The starting design is a helical minibinder of 91 residues, with no well-defined position yet on its target, a cyclic-phosphate processing receiver domain-containing protein from Actinomycetes.

Target sequence: MTPPKIVLVDDLRSFTDGTVAEIARTSAAGVQLLTTLGAGRIDELWLDHDLGGDDTIWPVVAVLEEAAFTGNPLTIGVVHIHSANPPGAARISQALTRWGYTVRVVSGSPRVGYLADNPPSA

Starting design: SKEELKELADILEKLKKALKKVQNAEEKEEIIEAAKEAFQIIRAAFNLIDEVEENLEDDPEEEKKEFKILIKYIEDYIESIQEIVYKKLFQ

Modelled complex:
């Protein structure tokens, strides 16, 4: 059995339930990770809207959209948008759904939280 | 805040030009190139909207009115671009 390929783009949080994931802490790192994984299947892609400072998830969303309109969408089982920004989450969800990705907006998931080594700012 | 209004107006003008370029593209390669340019602007627009809405969160509703109007126009242009790109490349 092949373990699921799970990717998390979140500046501070990690899976707290033992899930093994590729983690990107910035939008630039997320873009690089998705570009590297390109042709492979991603079972779960978890996206946080706010990535610290002025950084947001939008460059990562752009990779997904560009792949789709050039005819080679990434193979993703489900995109989870876990963000406390309802308008931003809705905009991301609408954009990705238009291109055929399966998207779920998740608020307050128990699977993702702060670890002792990476506490929240302030 | 007046600086944010100017940024919204500037991105709206970029979106108008991007829409026209997508509308005018006829060959597949032209459509893809115009779409790539347009989606770079769309990404910047969503980023700007997100920052503006966060900064306005505690502002009086009277001051939010101008921002909401510009954001609405920006969103309408974005949707138009997305729809046209989808139709031209999907069909």
């Amino acid at each position: 059995m092949t373990p699921p390929k799970i990717v998390l783009v979140d500046d501070l949080r990690s899976f707290t339930d033992g899930t093994v994931a590729e983690i990107a802490r910035t939008s630039a790192a997320g873009v690089q990770l998705l570009t590297t994984l390109g042709a492979g299947r991603i079972d779960e892609l978890w996206l946080d809207h706010d990535l610290g400072g002025d950084d947001t998830i939008w460059p990562v969303v752009a990779v997904l959209e560009e792949a789709a309109f050039t005819g080679n969408p990434l193979t993703i089982g489900v995109v989870h948008i876990h963000s406390a920004n309802p308008p931003g989450a809705a905009r991301i969800s609408q954009a990705l759904t238009r291109w055929g990705y399966t998207v779920r907006v998740v608020s307050g998931s128990p699977r993702v939280g702060y670890l002792a080594d990476n506490p929240p700012s302030a | 805040s007046k600086e944010e209004l100017k940024e919204l107006a500037d991105i709206l003008e970029k979106l108008k030009k991007a829409l026209k370029k997508v509308q005018n593209a006829e060959e597949k390669e032209e459509i893809i190139e115009a779409a790539k340019e347009a989606f770079q602007i769309i990404r910047a627009a969503f980023n700007l909207i997100d920052e503006v809405e966060e900064n306005l969160e505690d502002d009086p509703e009277e001051e939010k009115k101008e921002f909401k109007i510009l954001i609405k126009y920006i969103e309408d242009y974005i949707e138009s671009i997305q729809e046209i790109v989808y139709k031209k490349l999907f069909q």

All structures and changes in binding here come from computation, with no measurement to confirm them. Each design edits the incumbent, the best binder so far, and edited positions always belong to the binder.

## Design 1: N47L

Problem: N47L replaces a polar side chain in helix 2 with a hydrophobic one. Without a settled pose, Asn47 has no known partners. Might this variant be expected to bind more poorly?

Solution: Yes, poorer binding is expected. The pose remains uncertain, so contacts offer no explanation. Asn47 stays.

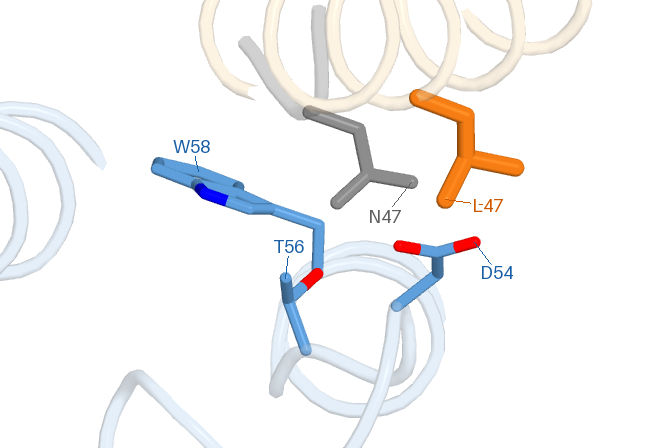
N47L near target Asp54, Thr56 and Trp58, with the old side chain gray, the new one orange and target residues blue. Dashes in these pictures mark polar contacts in a single prediction; the discussion ignores those that don't recur across predictions.

## Design 2: Q82R

Problem: Q82R adds a positive charge to helix 3, where Gln82 has no assignable contacts. Relative to the incumbent, is this variant predicted to bind more tightly or more loosely?

Solution: Far more tightly, by prediction. A definite pose appears, with Arg82 forming a salt bridge to target Glu65 and lying against Ala95, Arg98 and Trp99. Its long stem and charged tip probably anchor the binder together. This design becomes the incumbent.

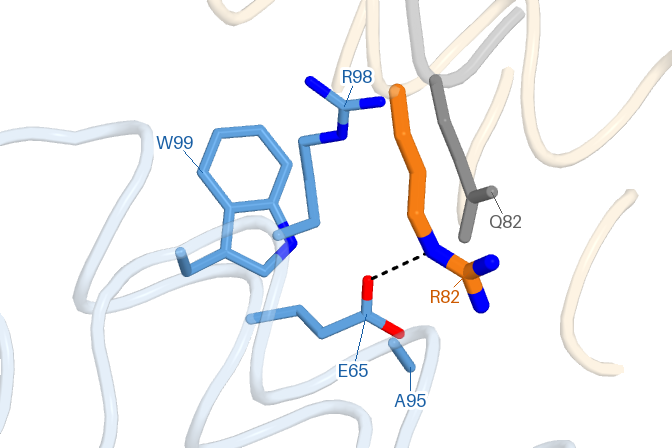
Q82R with target Glu65, Ala95, Arg98 and Trp99.

## Design 3: E75D

Problem: E75D shortens an acid in helix 3 that forms a salt bridge with target Arg91. Does it improve predicted affinity?

Solution: No, predicted affinity is poorer. Asp75 keeps the bridge and rests against Arg91, but binder Glu53 loses its own bridge to that arginine, and binder Asp50 loses its hydrogen bond to target Trp58. The shorter reach may pull this region out of register. Glu75 stays.

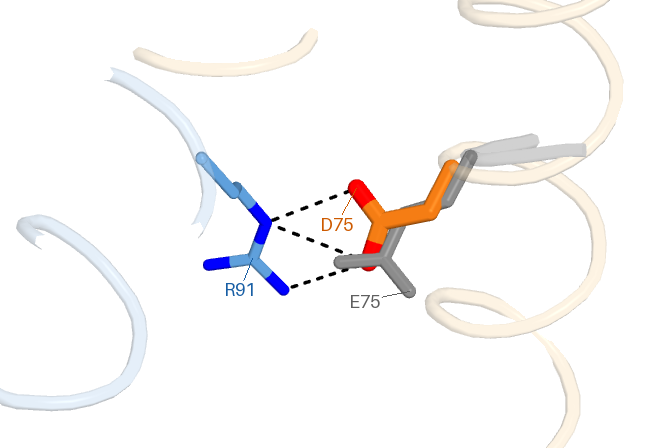
E75D with target Arg91.

## Design 4: I49S, D50H, E83D

Problem: In helix 2, Ile49 grazes target Arg91 and Asp50 hydrogen-bonds to target Trp58. In helix 3, Glu83 leans on target Arg98. Might the I49S, D50H, E83D variant be expected to bind more poorly?

Solution: Yes, it should bind more poorly. Ser49 makes no lasting contact. His50 trades Trp58 for packing against target His49 and Thr56 and hydrogen bonds to target Asp50 and Asn85. Asp83 forms a salt bridge with Arg98, and binder Glu79 gains a hydrogen bond to target Gln94. However, binder Glu54 now approaches target Asp50, and this repulsion may help outweigh the gains. No single edit can be blamed, and none is kept.

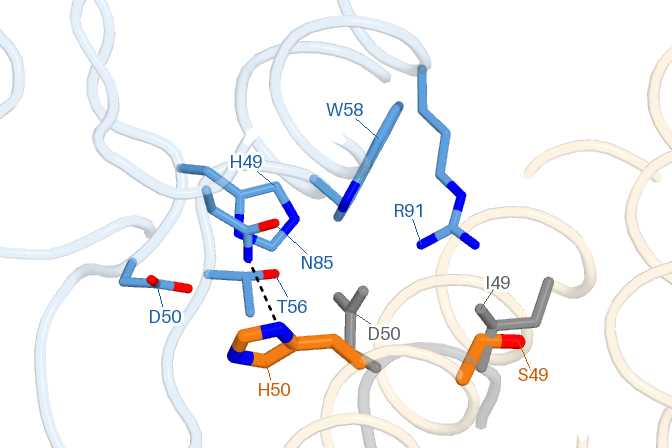
D50H and I49S with target His49, Asp50, Thr56, Trp58, Asn85 and Arg91.

## Design 5: R43K

Problem: R43K exchanges one basic residue for another in helix 2, where Arg43 rests on target Trp58 and Pro59. Is the variant predicted to be a tighter or a looser binder?

Solution: Neither; predicted affinity roughly matches the incumbent's. Lys43 touches the same residues, suggesting that the hydrocarbon portion matters more than the tip. Arg43 is retained.

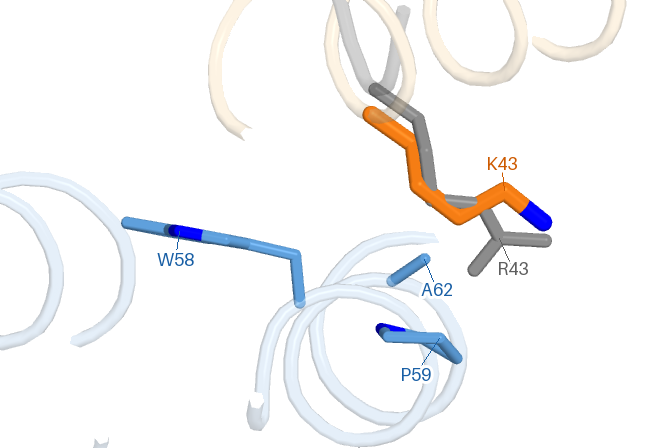
R43K with target Trp58, Pro59 and Ala62.

## Design 6: R82V

Problem: R82V puts a short, branched side chain in place of the arginine that bridges to target Glu65 and contacts Ala95, Arg98 and Trp99. Does this give better predicted affinity?

Solution: No, predicted affinity is far poorer, and the pose becomes uncertain. Valine presumably lacks both the reach and the charge for this site. Arg82 stays.

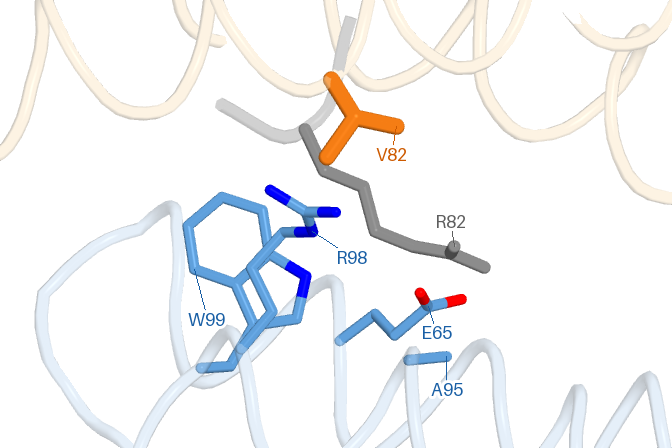
R82V with target Glu65, Ala95, Arg98 and Trp99.

## Design 7: R82D

Problem: R82D reverses the charge of the same arginine, which pairs with target Glu65 beside Arg98 and Trp99. Might poorer binding be expected?

Solution: Yes, much poorer binding is expected, again without a reliable pose. A short acid would offer little packing and could repel Glu65. The incumbent stands.

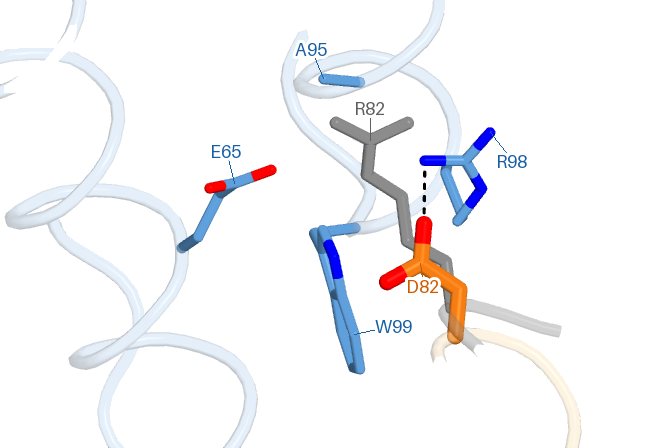
R82D with target Glu65, Ala95, Arg98 and Trp99.

## Design 8: A35V

Problem: A35V enlarges a helix 2 residue that touches target Phe69. Is the predicted binding tighter or looser than the incumbent's?

Solution: Far looser, by prediction. Val35 still meets Phe69, and binder Phe90 gains contact with target Ala68. But binder Lys36, Arg43 and Arg82 lose their packing against target Glu66, Trp58 and Trp99, respectively. The added bulk probably wedges the surfaces apart. Ala35 stays.

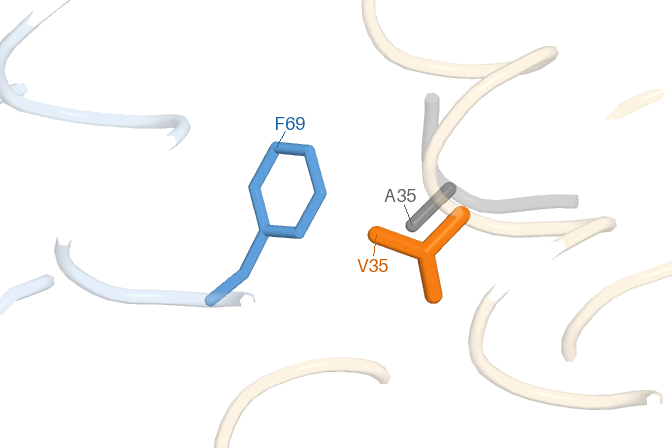
A35V with target Phe69.

## Design 9: F90L

Problem: F90L removes an aromatic ring from the end of helix 3, where Phe90 lies against target Phe69. Does the edit improve predicted affinity?

Solution: Yes, predicted affinity is better. Leu90 settles against target Trp99 instead, perhaps because a smaller, more flexible hydrophobic group fits better beside that ring. F90L is carried forward.

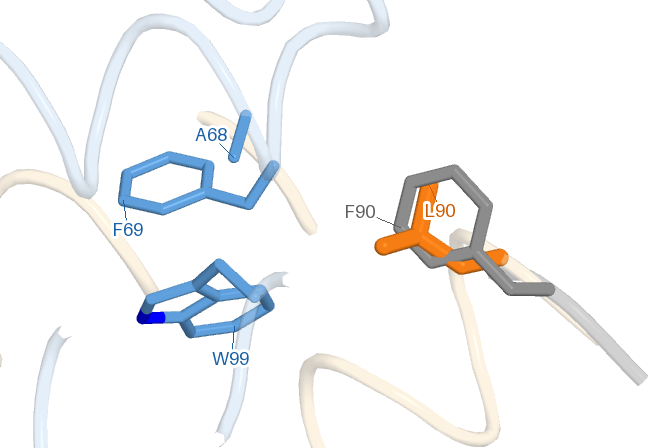
F90L with target Ala68, Phe69 and Trp99.

## Design 10: F39L

Problem: F39L makes the same exchange in helix 2, where Phe39 contacts target Glu65, Phe69 and Trp99. Might this variant be expected to bind more poorly?

Solution: No; it should bind better. Leu39 gives up Trp99 and lies along Ala62, Glu65, Glu66 and Phe69, all on one target helix. Leucine likely follows that surface more closely than a flat ring can. F39L joins the incumbent.

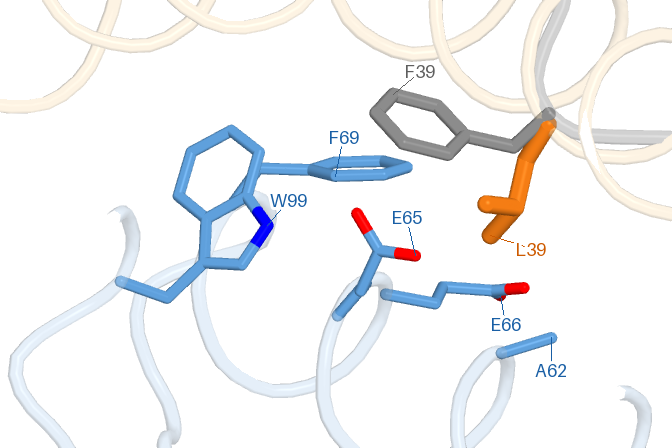
F39L with target Ala62, Glu65, Glu66, Phe69 and Trp99.

## Design 11: R82E

Problem: R82E places a longer acid than aspartate where Arg82 pairs with target Glu65 and contacts Ala95, Arg98 and Trp99. Is the variant predicted to bind more tightly or more loosely?

Solution: Much more loosely, by prediction. Glu82 touches target Trp99 and bridges to Arg98, but sits near the like-charged Glu65. Binder Asp50 gains a bridge to target Arg91, while binder Glu79 and Tyr86 lose packing against target Gln94 and Arg98, respectively. The new bridges apparently cannot make up for turning attraction to Glu65 into repulsion. Arg82 stays.

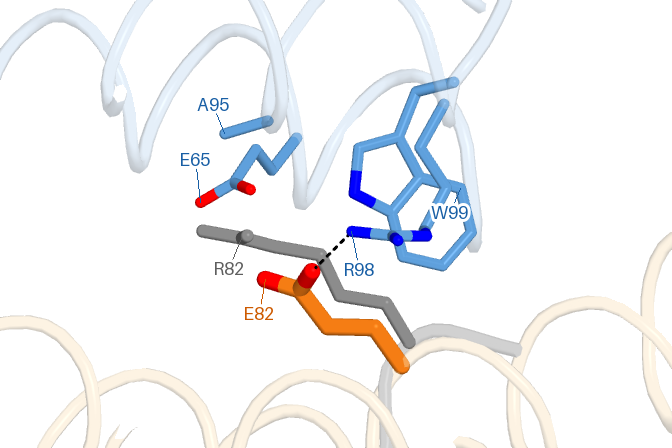
R82E with target Glu65, Ala95, Arg98 and Trp99.

## Design 12: R43V, F46Y, E79S

Problem: In helix 2, Arg43 contacts target Trp58 and Pro59, and Phe46 contacts Trp58 and Arg91. In helix 3, Glu79 touches target Gln94 and bridges to Arg98. Do R43V, F46Y and E79S together improve predicted affinity?

Solution: Yes, predicted affinity is better. Val43 and Tyr46 keep their predecessors' partners. Ser79 has no steady hold on the target, and binder Glu83 takes over the bridge to Arg98. Compact packing at position 43 or less crowding of acids around Arg98 could help, but the edits' effects cannot be separated. All three are carried forward.

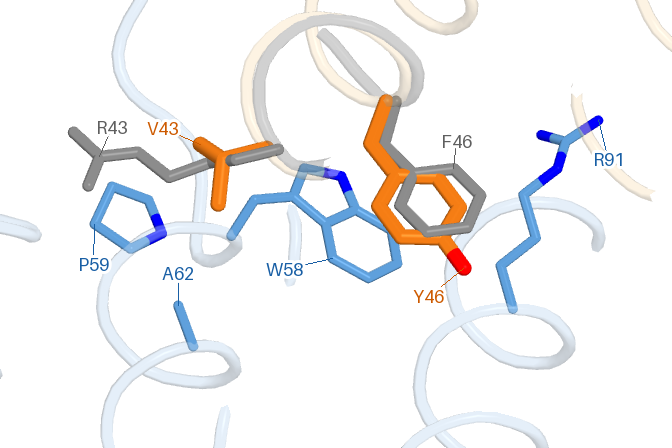
R43V and F46Y with target Trp58, Pro59, Ala62 and Arg91.

## Design 13: Y86F

Problem: Y86F removes the hydroxyl from a helix 3 ring that rests against target Arg98 and Trp99. Might poorer binding be expected?

Solution: No; binding should be similar. Phe86 keeps both partners, so the ring seems to do the work. The incumbent keeps Tyr86.

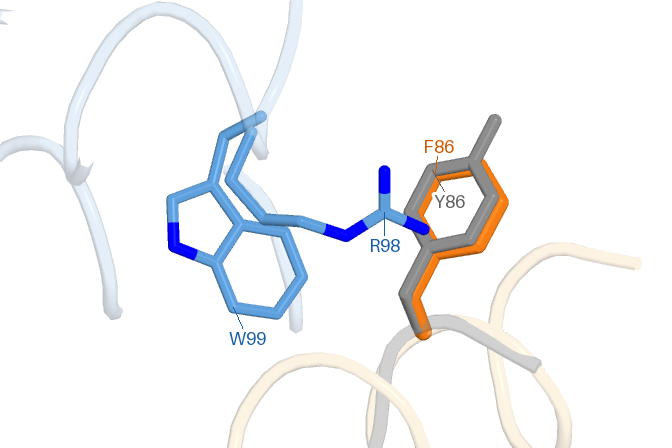
Y86F with target Arg98 and Trp99.

## Design 14: R82A

Problem: R82A trims to a methyl group the side chain that reaches target Glu65, Ala95, Arg98 and Trp99. Is the predicted binding tighter or looser?

Solution: Far looser, by prediction. Ala82 touches only target Arg98, which loses its bridge to binder Glu83 and its contact with binder Tyr86. Since alanine adds neither bulk nor repulsion, arginine itself appears to hold this patch together. It stays.

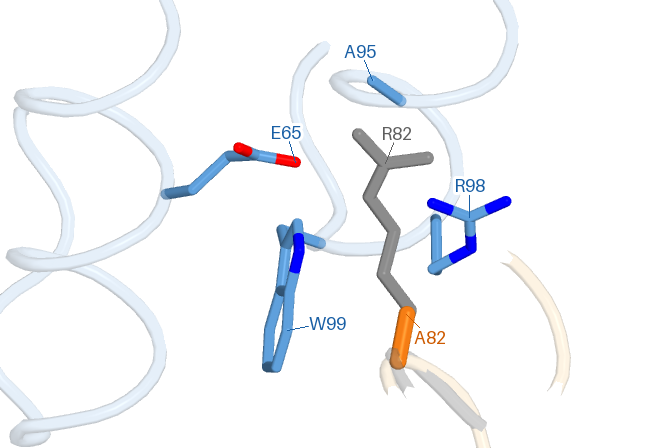
R82A with target Glu65, Ala95, Arg98 and Trp99.

## Design 15: L39K, V43L, E83Q

Problem: Binder Leu39 lies along target Ala62, Glu65, Glu66 and Phe69, Val43 covers Trp58 and Pro59, and Glu83 bridges to Arg98. Do L39K, V43L and E83Q together give better predicted affinity?

Solution: No, predicted affinity is far poorer, and no dependable pose remains. Burying lysine's charge at a packing position may be costly even near acids, though the other edits could contribute. None is kept.

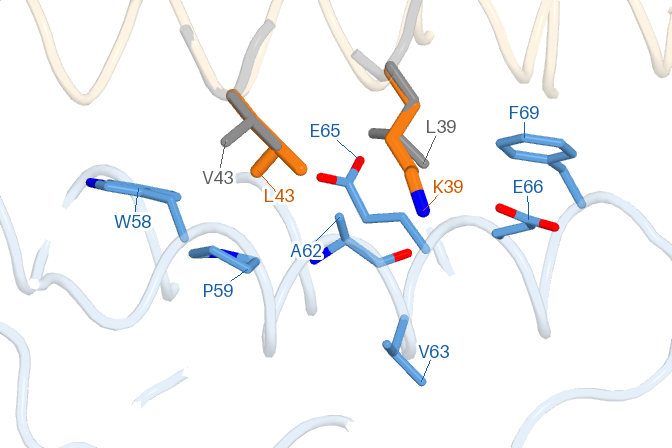
L39K and V43L, laid onto the earlier design's pose, with target Trp58, Pro59, Ala62, Glu65, Glu66 and Phe69.

## Design 16: E83R

Problem: E83R reverses the charge of the binder's salt-bridge partner for target Arg98. Might this variant be expected to bind more poorly?

Solution: No; binding should be about the same. Arg83 only brushes Arg98, suggesting that the bridge contributes little and the new side chain can turn aside. Glu83 is retained.

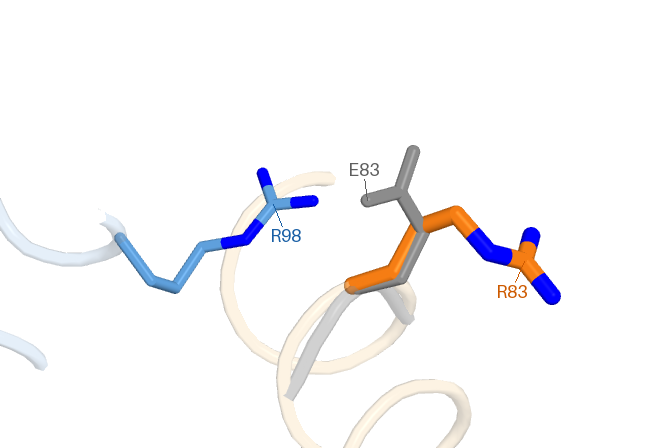
E83R with target Arg98.

## Design 17: L39Y, I49W, R82M

Problem: Binder Leu39 sits on the target helix running through Ala62 and Phe69, Ile49 skims target Arg91, and Arg82 pairs with target Glu65 beside Trp99. Is the L39Y, I49W, R82M variant predicted to be a tighter or a looser binder?

Solution: A far looser one, by prediction, with no settled pose. Methionine cannot form the Glu65 bridge, and the new rings may crowd the interface, but their shares of the loss are unknown. The incumbent stands.

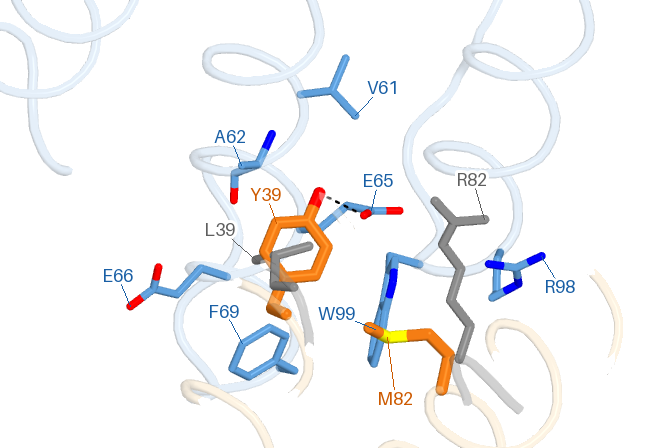
L39Y and R82M with target Ala62, Glu65, Glu66, Phe69, Arg98 and Trp99.

## Design 18: L89F

Problem: L89F introduces a ring in helix 3, where Leu89 sits against target Phe69. Does it improve predicted affinity?

Solution: No, predicted affinity is poorer. Phe89 makes only glancing contact with Phe69, probably because the rigid ring fits less well than leucine. Leu89 stays.

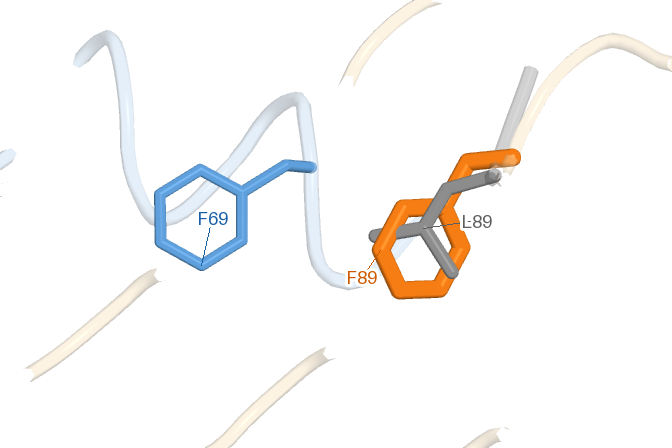
L89F with target Phe69.

## What the target wants

The best overall is design 12, which carries F39L, R43V, F46Y, E79S, Q82R and F90L. It has a well-defined modelled interface and is predicted to bind far better than the start.

Final design: SKEELKELADILEKLKKALKKVQNAEEKEEIIEAAKEALQIIVAAYNLIDEVEENLEDDPEEEKKEFKILIKYIEDYISSIREIVYKKLLQ

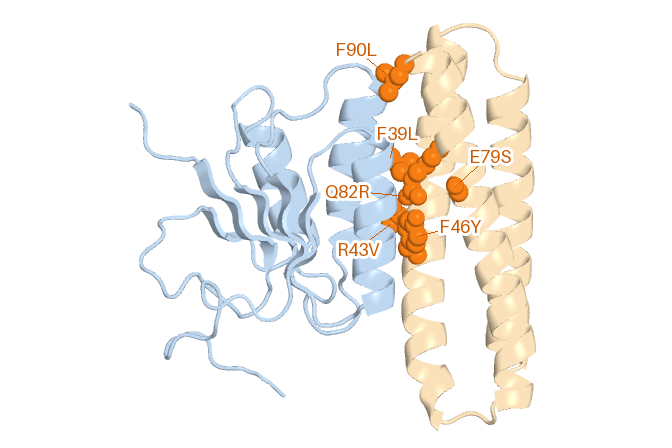
The final complex, with the target pale blue, the binder pale orange and side chains that differ from the start as orange spheres.

Above all, the predictions favor arginine at binder position 82, reaching target Glu65 while lying against Ala95, Arg98 and Trp99. Short or acidic replacements are best avoided.

Around target Phe69 and Trp99, they favor modest aliphatic side chains: binder Ala35, Leu39, Leu89 and Leu90, alongside the untested Val85. Valine at 35 and phenylalanine at 39, 89 or 90 all fare worse. The favored design uses rings elsewhere, with Tyr86 against target Arg98 and Trp99, where phenylalanine serves about equally, and Tyr46 against target Trp58 and Arg91. Binder Val43 supplies a hydrocarbon surface for target Trp58 and Pro59.

Polar contacts complete the modelled interface. Binder Glu53 and Glu75 pair with target Arg91, and the full length of glutamate is favored at 75. Binder Lys36 pairs with target Glu66, binder Asn47 hydrogen-bonds to target Thr56, and binder Asp50 to target His49 and Trp58. Position 83 tolerates either charge. Overall, the predictions favor keeping the arginine anchor, keeping acids away from target Glu65, and avoiding extra bulk against target Phe69.